User: A methionine flanked by glycines marks a loop in the site on my target, the DUF6966 domain-containing protein from Xanthomonadaceae. The sequence I have may be one domain of it.

Target: MESMRELEEVLRRLVTLLSDPEAKQWRKRVEKYVGQIASGNVSGTSDFLAMYQGGMGSFLDLQGSSVDSHQELSSLRDRAYNLAREVVK

Starting minibinder, 94 residues: MDYSSVFKIISKLIRALPYKSDKYSPEFWELYDAVARSIDRKAFERAFKAKSKKERERIIVEAKLQMLQLRLYVNGYEPEEIEELTDELLKLLD

Backbone model:
Amino acid sequence: MESMRELEEVLRRLVTLLSDPEAKQWRKRVEKYVGQIASGNVSGTSDFLAMYQGGMGSFLDLQGSSVDSHQELSSLRDRAYNLAREVVK
Amino acid sequence: MDYSSVFKIISKLIRALPYKSDKYSPEFWELYDAVARSIDRKAFERAFKAKSKKERERIIVEAKLQMLQLRLYVNGYEPEEIEELTDELLKLLD
Repeated sequence: MESMRELEEVLRRLVTLLSDPEAKQWRKRVEKYVGQIASGNVSGTSDFLAMYQGGMGSFLDLQGSSVDSHQELSSLRDRAYNLAREVVK
Repeated sequence: MDYSSVFKIISKLIRALPYKSDKYSPEFWELYDAVARSIDRKAFERAFKAKSKKERERIIVEAKLQMLQLRLYVNGYEPEEIEELTDELLKLLD
């Protein structure tokens, strides 16, 4: 429950960060998963985790456009991953 | 050169590298994913402990450089070539 609420908060923050046109597909996916998680649909968390697969061109390959935005992206991406893994346990 | 300028140079280099997704096995891409997550994790941990804005910015530029190194490796660059390029980029941080 605590991890789930923290995950939702982190994902909402991630949505606001993904404002660039090149991030549009990722923002839409995260928005969908936040809505699922907020309504109690646990599949939203496992669907979010699938974004961390795929090699080059995947969500892990996404880069921030500035030092500050890249720092925030890296931090939120790492924190969201770990929280999502705790939630699906 | 300042950290923001070096960050942008690295970003341009990453964008210039082609994607070669058909060359490697699914197992290789699992390893790629794990390395990319590790880069995020280390950047977060180091940046959290940074004692100045300059130290934090350097840590983030270094994380970007590690992504470049990963992309160079996937594109078939030899370790010596990767080291040579990254040494040149690191000199710009001094």

How do the two fit together?

Model: That methionine is target M56, surrounded by binder Y19, W29, Y32, R71 and V74. The binder's second helix runs from there, past target L60, to a polar helical face bearing target S74, R77 and D78. Its first and third helices meet the target around V67 and H70. Every structure and outcome here is computed, not measured, with each design judged at its predicted interface.

User: The best design so far is the reference, beginning with this one. What does I60F do in the first trial?

Model: It ranks far lower. In the third helix, binder I60 rests against target V67, H70 and Q71, and with phenylalanine the model cannot place the binder reliably. The larger, rigid ring may fit poorly in this particular sequence, though there are no dependable new contacts to confirm that.

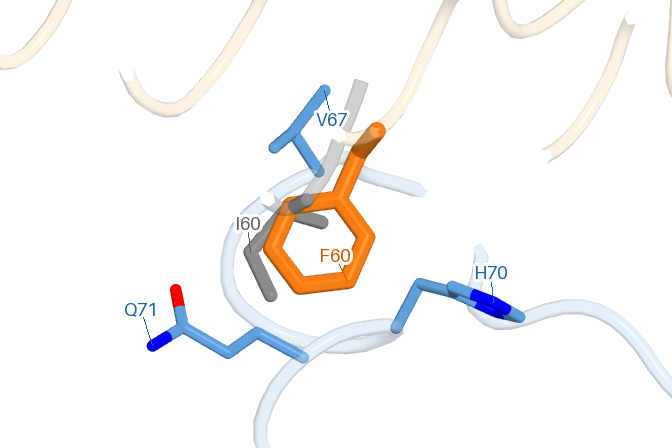
Binder I60F beside target V67, H70 and Q71, with the old side chain gray, the new one orange and target residues blue. The close-ups each come from a single predicted structure, whose polar contacts are dashed; the text follows the consensus of the predictions, so the two can differ.

User: What about S4E, in the first helix?

Model: The rank is essentially unchanged. Binder S4 only grazes target V67, whereas the longer glutamate lies against target S66 and V67 and hydrogen-bonds to the V67 backbone. The added contacts bring no clear gain here, so the mutation is not kept.

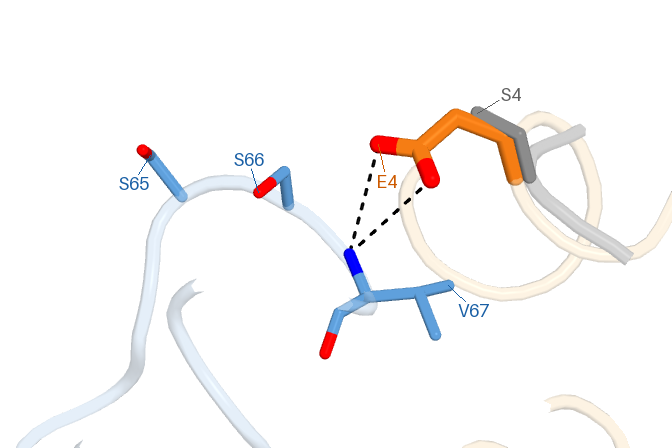
Binder S4E beside target S65, S66 and V67.

User: How does D33Y+A34K+D40Y fare in the second helix?

Model: The predicted effect is strongly negative. Binder D33 hydrogen-bonds to the backbone of target G54 and G55, while binder D40 hydrogen-bonds to target S74 and forms a salt bridge with target R77. Binder A34 has no steady contact. The variant's placement is uncertain, plausibly because two short acids give way to bulky rings, but the three mutations cannot be judged separately.

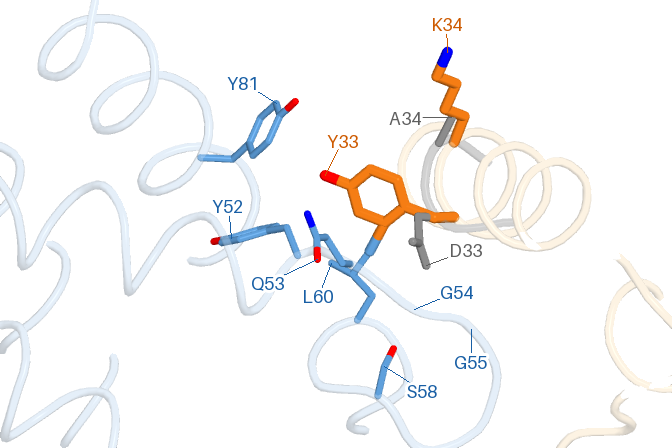
Binder D33Y and A34K near target Q53, G54, G55 and L60.

User: And D33S alone?

Model: That is expected to hurt badly. Serine hydrogen-bonds to the backbone of target Y52, but gives up the aspartate's bonds to both glycines and its packing against target Q53 and L60. Farther along the helix, binder R41 also loses its links to target D78 and N82. Glycines leave their backbone accessible, and a carboxylate bound there probably helps position the whole helix.

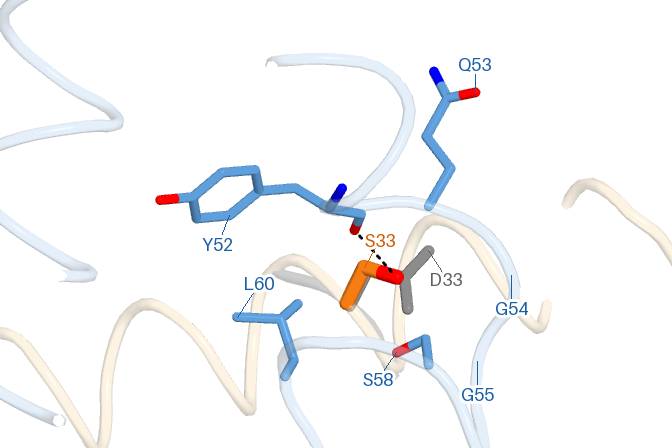
Binder D33S with target Y52, Q53, G54, G55 and L60.

User: What happens with Y19I, in a binder loop?

Model: It ranks about level with the reference and is not adopted. Tyrosine touches target M56 and G57, while isoleucine keeps only M56. Neither the ring nor the glycine contact seems essential.

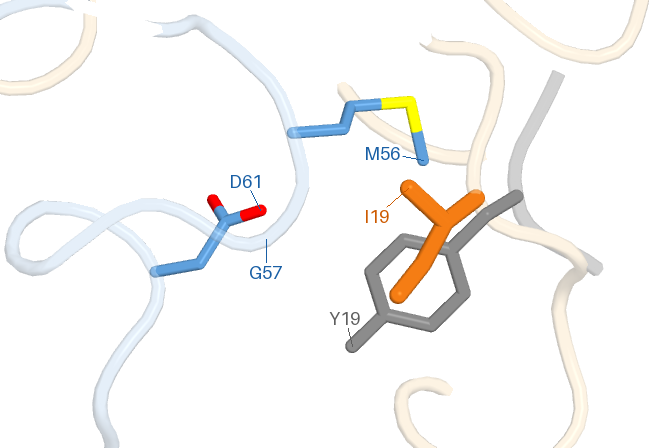
Binder Y19I near target M56, G57 and D61.

User: What does A47K do?

Model: By the model, this variant is far less likely to bind. Binder A47, in the second helix, just brushes target Q71, and lysine leaves no trustworthy arrangement of the complex. There may be too little room for a long, charged side chain, although so faint a contact explains little.

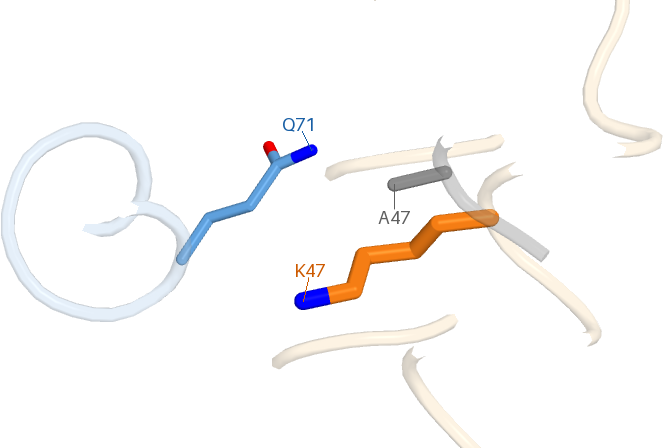
Binder A47K beside target Q71.

User: How about Y32W+R41N+R71Y?

Model: It falls far below the reference. Binder Y32 and R71 both lean on target M56 and engage target D61, by a hydrogen bond and a salt bridge respectively. Binder R41 pairs with target D78 and hydrogen-bonds to target N82. The variant has no dependable placement. Removing two positive partners of target acids is a plausible cause, but no single mutation is isolated.

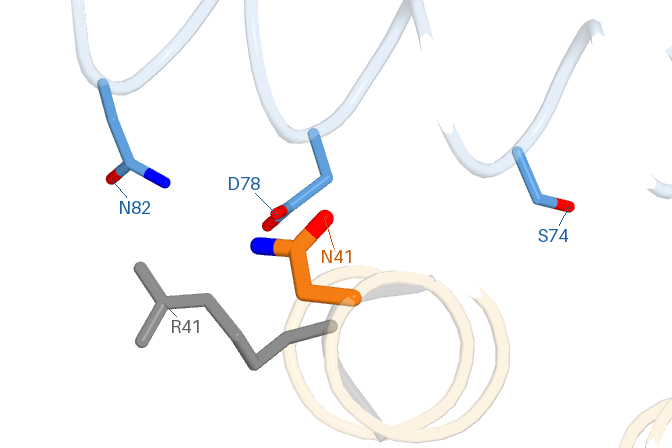
Binder R41N near target S74, D78 and N82, with the variant laid onto the reference's pose.

User: And Y3F+R41S+I60M?

Model: This ranks much lower, and the binder shifts on the target. Beforehand, binder Y3 skims target V67, R41 pairs with target D78, and I60 sits against target V67, H70 and Q71. None of the replacements keeps a steady contact. Binder D40 gains a hydrogen bond to target H70, but binder F7 loses target G64, and binder D33 loses target Q53 and G54. The disruption thus spreads well beyond the mutated positions.

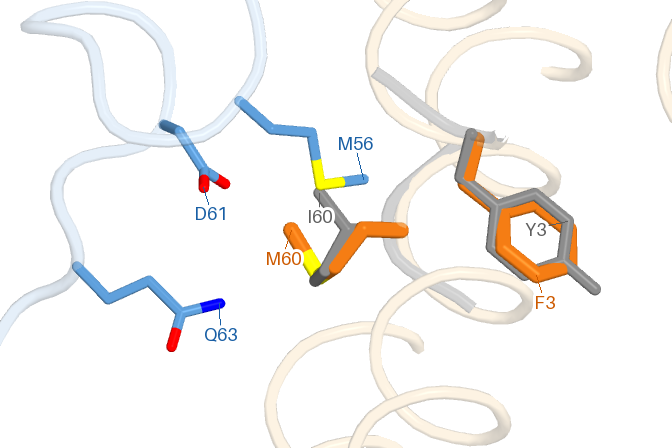
Binder I60M and Y3F with target M56, D61 and Q63, the old binder laid onto the new pose.

User: What comes of Y19S+D33E+M67S?

Model: The model predicts a large negative effect and cannot settle on a complex. In the reference, binder Y19 touches target M56 and G57, D33 holds the target's glycine backbone, and M67 lightly meets target L60, D61 and Q63. Glutamate keeps the charge of D33 but may be too long for that geometry. The two serines also remove bulk, so the cause stays open.

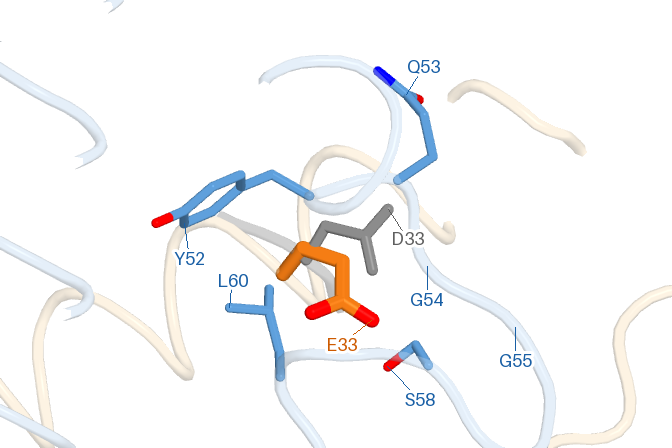
Binder D33E with target Q53, G54, G55 and L60.

User: What is the prediction for W29K?

Model: It is expected to hurt greatly. Binder W29, in the second helix, lies against target G55 and M56, and the lysine variant cannot be positioned with confidence. A broad, flat ring suits a glycine backbone and a methionine side chain, a surface that a flexible, charged chain probably covers poorly.

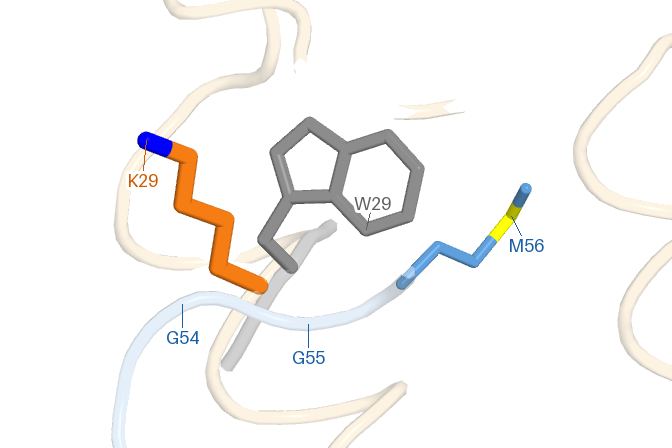
Binder W29K beside target G54, G55 and M56.

User: What about V74A, in the third helix?

Model: It ranks higher, and this design becomes the reference. Both valine and alanine touch target M56, so the contacts alone do not explain the gain. The smaller side chain may let the methionine settle more comfortably among its binder neighbors.

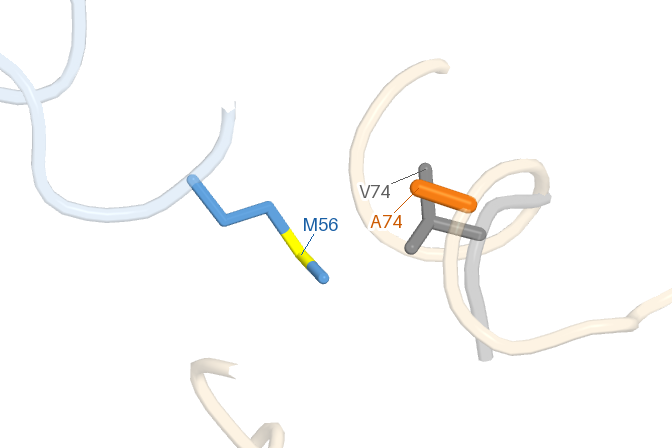
Binder V74A beside target M56.

User: With V74A carried forward, what does F7S do?

Model: The design drops far down the ranking. Binder F7, in the first helix, spans target G64, S65, S66, V67 and H70. With serine there is no reliable placement, presumably because a small polar group cannot cover the junction of loop and helix as the ring does.

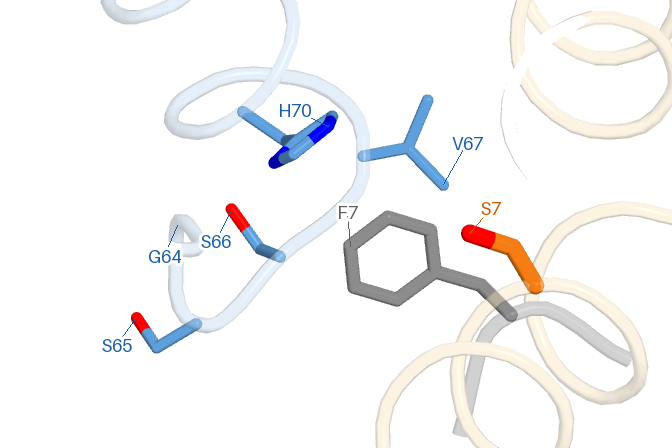
Binder F7S near target G64, S66, V67 and H70, with the variant laid onto the reference's pose.

User: And F7S+D33S+R37A?

Model: Binding is predicted to be much less likely, and the geometry is uncertain. Besides the F7 ring and the D33 carboxylate, this removes binder R37, which lies along target Y52, L60 and Y81 and hydrogen-bonds to Y81. F7S and D33S each rank far lower alone, so this trial says little about R37A.

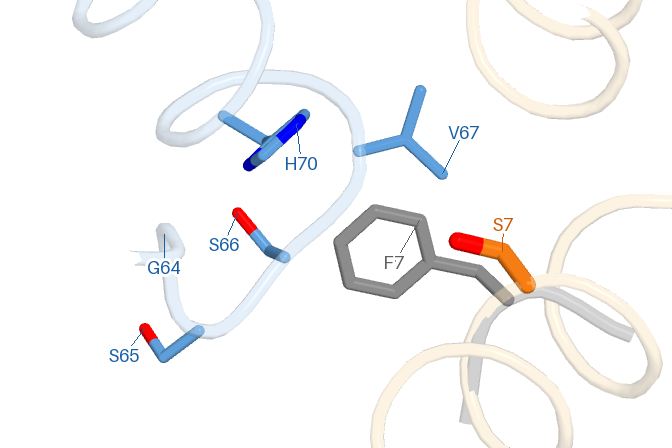
Binder F7S from the triple variant, overlaid on the reference's pose near target G64, S66, V67 and H70.

User: How does Y32F, in the second helix, compare?

Model: It ranks far lower. Binder Y32 rests on target G55, M56 and D61 and hydrogen-bonds to D61. Phenylalanine keeps the ring and lacks only the hydroxyl, yet the model no longer finds a dependable complex. That suggests the bond to the target's carboxylate matters, and that aromatic packing alone is not enough here.

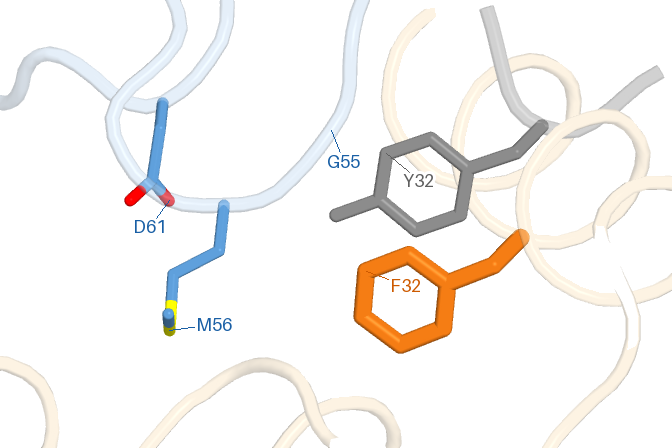
Binder Y32F beside target G55, M56 and D61.

User: What about R37I, in the same helix?

Model: Its predicted effect is sharply negative, with no convincing fit to the target. Arginine offers a long stem for target Y52, L60 and Y81 to rest against, plus a polar tip that bonds to Y81. Short, branched isoleucine probably lacks the reach, and its side chain cannot form that bond.

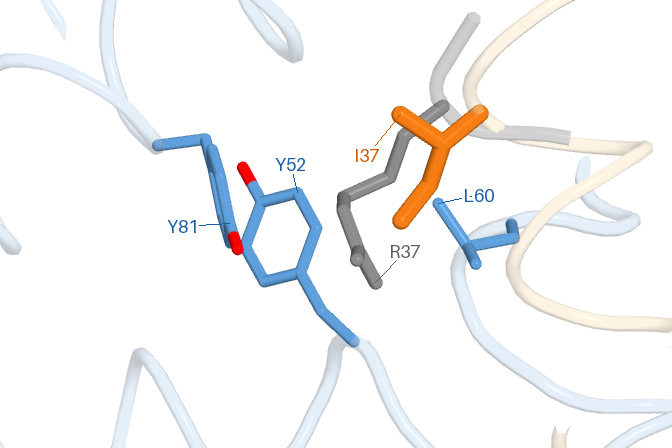
Binder R37I beside target Y52, L60 and Y81.

User: What does S4E do on the current reference?

Model: This time it is expected to help, and it joins V74A in the reference. As before, a glancing touch on target V67 becomes packing against target S66 and V67 and a hydrogen bond to the V67 backbone. That valine begins a helix, where free backbone amides often welcome a carboxylate. The same contacts make no clear difference on the starting design, however, and they do not explain why the benefit appears only alongside V74A.

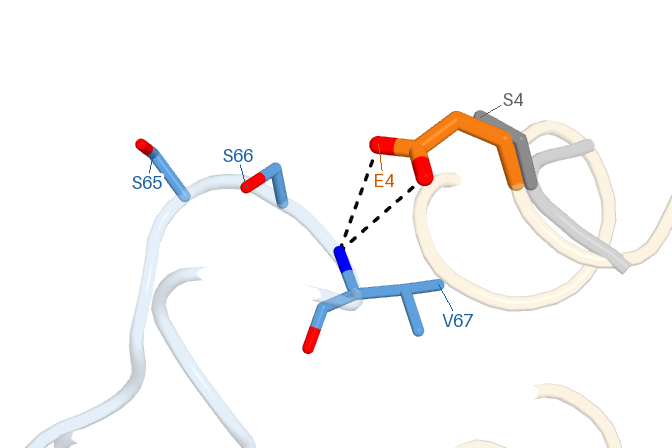
Binder S4E with target S65, S66 and V67.

User: How does I14Y+Y19K+I60F fare?

Model: It ranks higher, and all three mutations pass into the reference. In the first helix, binder I14 touches only target Q63; tyrosine keeps that contact, reaches target D61 and hydrogen-bonds to both its side chain and its backbone. In the loop, binder Y19 rests on target G57, while lysine merely skims target M56 and G57. Binder F60 keeps the isoleucine's contact with target Q71 but trades target V67 and H70 for S74. Elsewhere, binder Y32 stops packing against target D61, though their hydrogen bond remains, and binder R56 loses its salt bridge to target D68 and its hydrogen bond to target Q71.

The new tyrosine's bonds may outweigh those losses, but no variant isolates them. Since I60F alone ranks far lower on the starting design, tolerance for that ring seems to depend on the surrounding sequence.

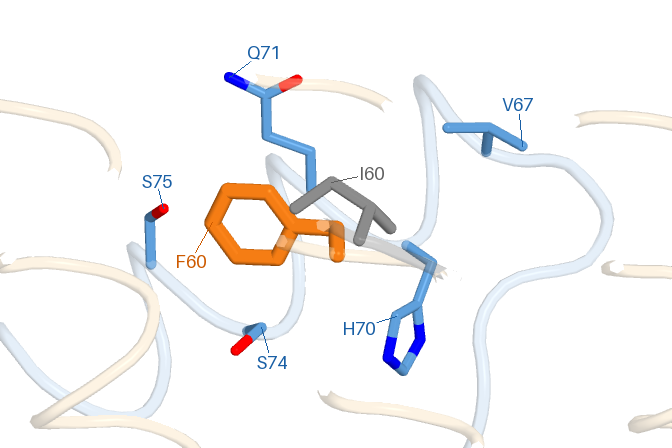
Binder I60F from the triple variant, near target V67, H70, Q71 and S74.

User: And E4I?

Model: By the model, it is much less likely to bind. Binder E4 lies against target S66 and V67 and bonds to the V67 backbone, whereas isoleucine hardly reaches V67. A nonpolar side chain cannot make that bond, which supports the idea that this spot favors a hydrogen-bond acceptor of sufficient length.

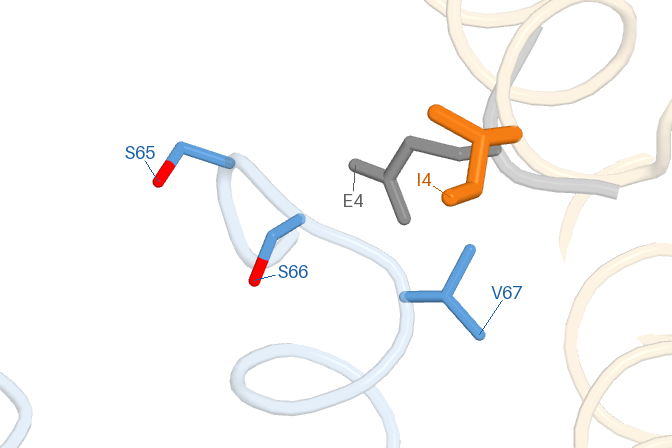
Binder E4I beside target S65, S66 and V67.

User: What happens with A36L, in the second helix?

Model: The predicted effect is roughly neutral, so the reference stands. Alanine and leucine both touch target L60. With leucine, binder M67 gains packing against target D61 and Q63, but binder Y14 loses its bond to the D61 backbone and binder Y32 loses its bond to D61. The gains and losses may simply cancel.

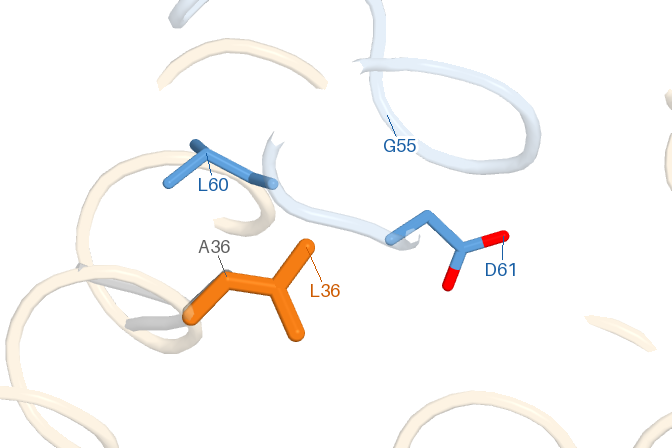
Binder A36L near target G55, L60 and D61.

User: Which design is best overall?

Model: The one carrying S4E+I14Y+Y19K+I60F+V74A. It ranks far above the starting design, and its interface is predicted with confidence.

Final sequence: MDYESVFKIISKLYRALPKKSDKYSPEFWELYDAVARSIDRKAFERAFKAKSKKERERIFVEAKLQMLQLRLYANGYEPEEIEELTDELLKLLD

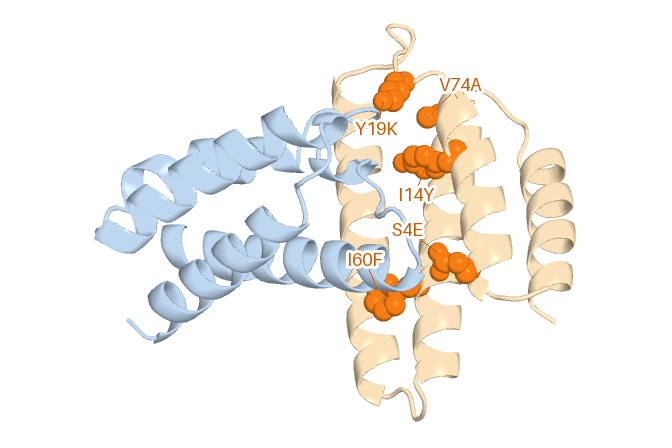
The whole final complex, with the target pale blue, the binder pale orange and the side chains that differ from the start as orange spheres.

User: So what does this target want from a binder?

Model: Around the target's glycine-rich loop and M56, the predictions favor a broad aromatic ring at binder position 29, a tyrosine at 32 whose hydroxyl reaches target D61, an aspartate at 33 to hold the glycine backbone, and alanine over valine at 74. Binder Y14 and R71 give target D61 further polar partners, though neither is tested alone.

Near target V67, they favor a ring at binder position 7 and, once V74A is present, a glutamate at 4 to bond to the backbone. Along the target's helical face, they favor a long arginine at binder position 37, reaching target Y81. Binder D40 and R41 complement the charges of target R77 and D78 and look worth keeping, although they are changed only in combinations.

Binder positions 19 and 36 appear more tolerant, while phenylalanine at 60 depends on context. The predictions argue against lysine at 29 or 47, serine at 7 or 33, isoleucine at 4 or 37, and removing the hydroxyl at 32.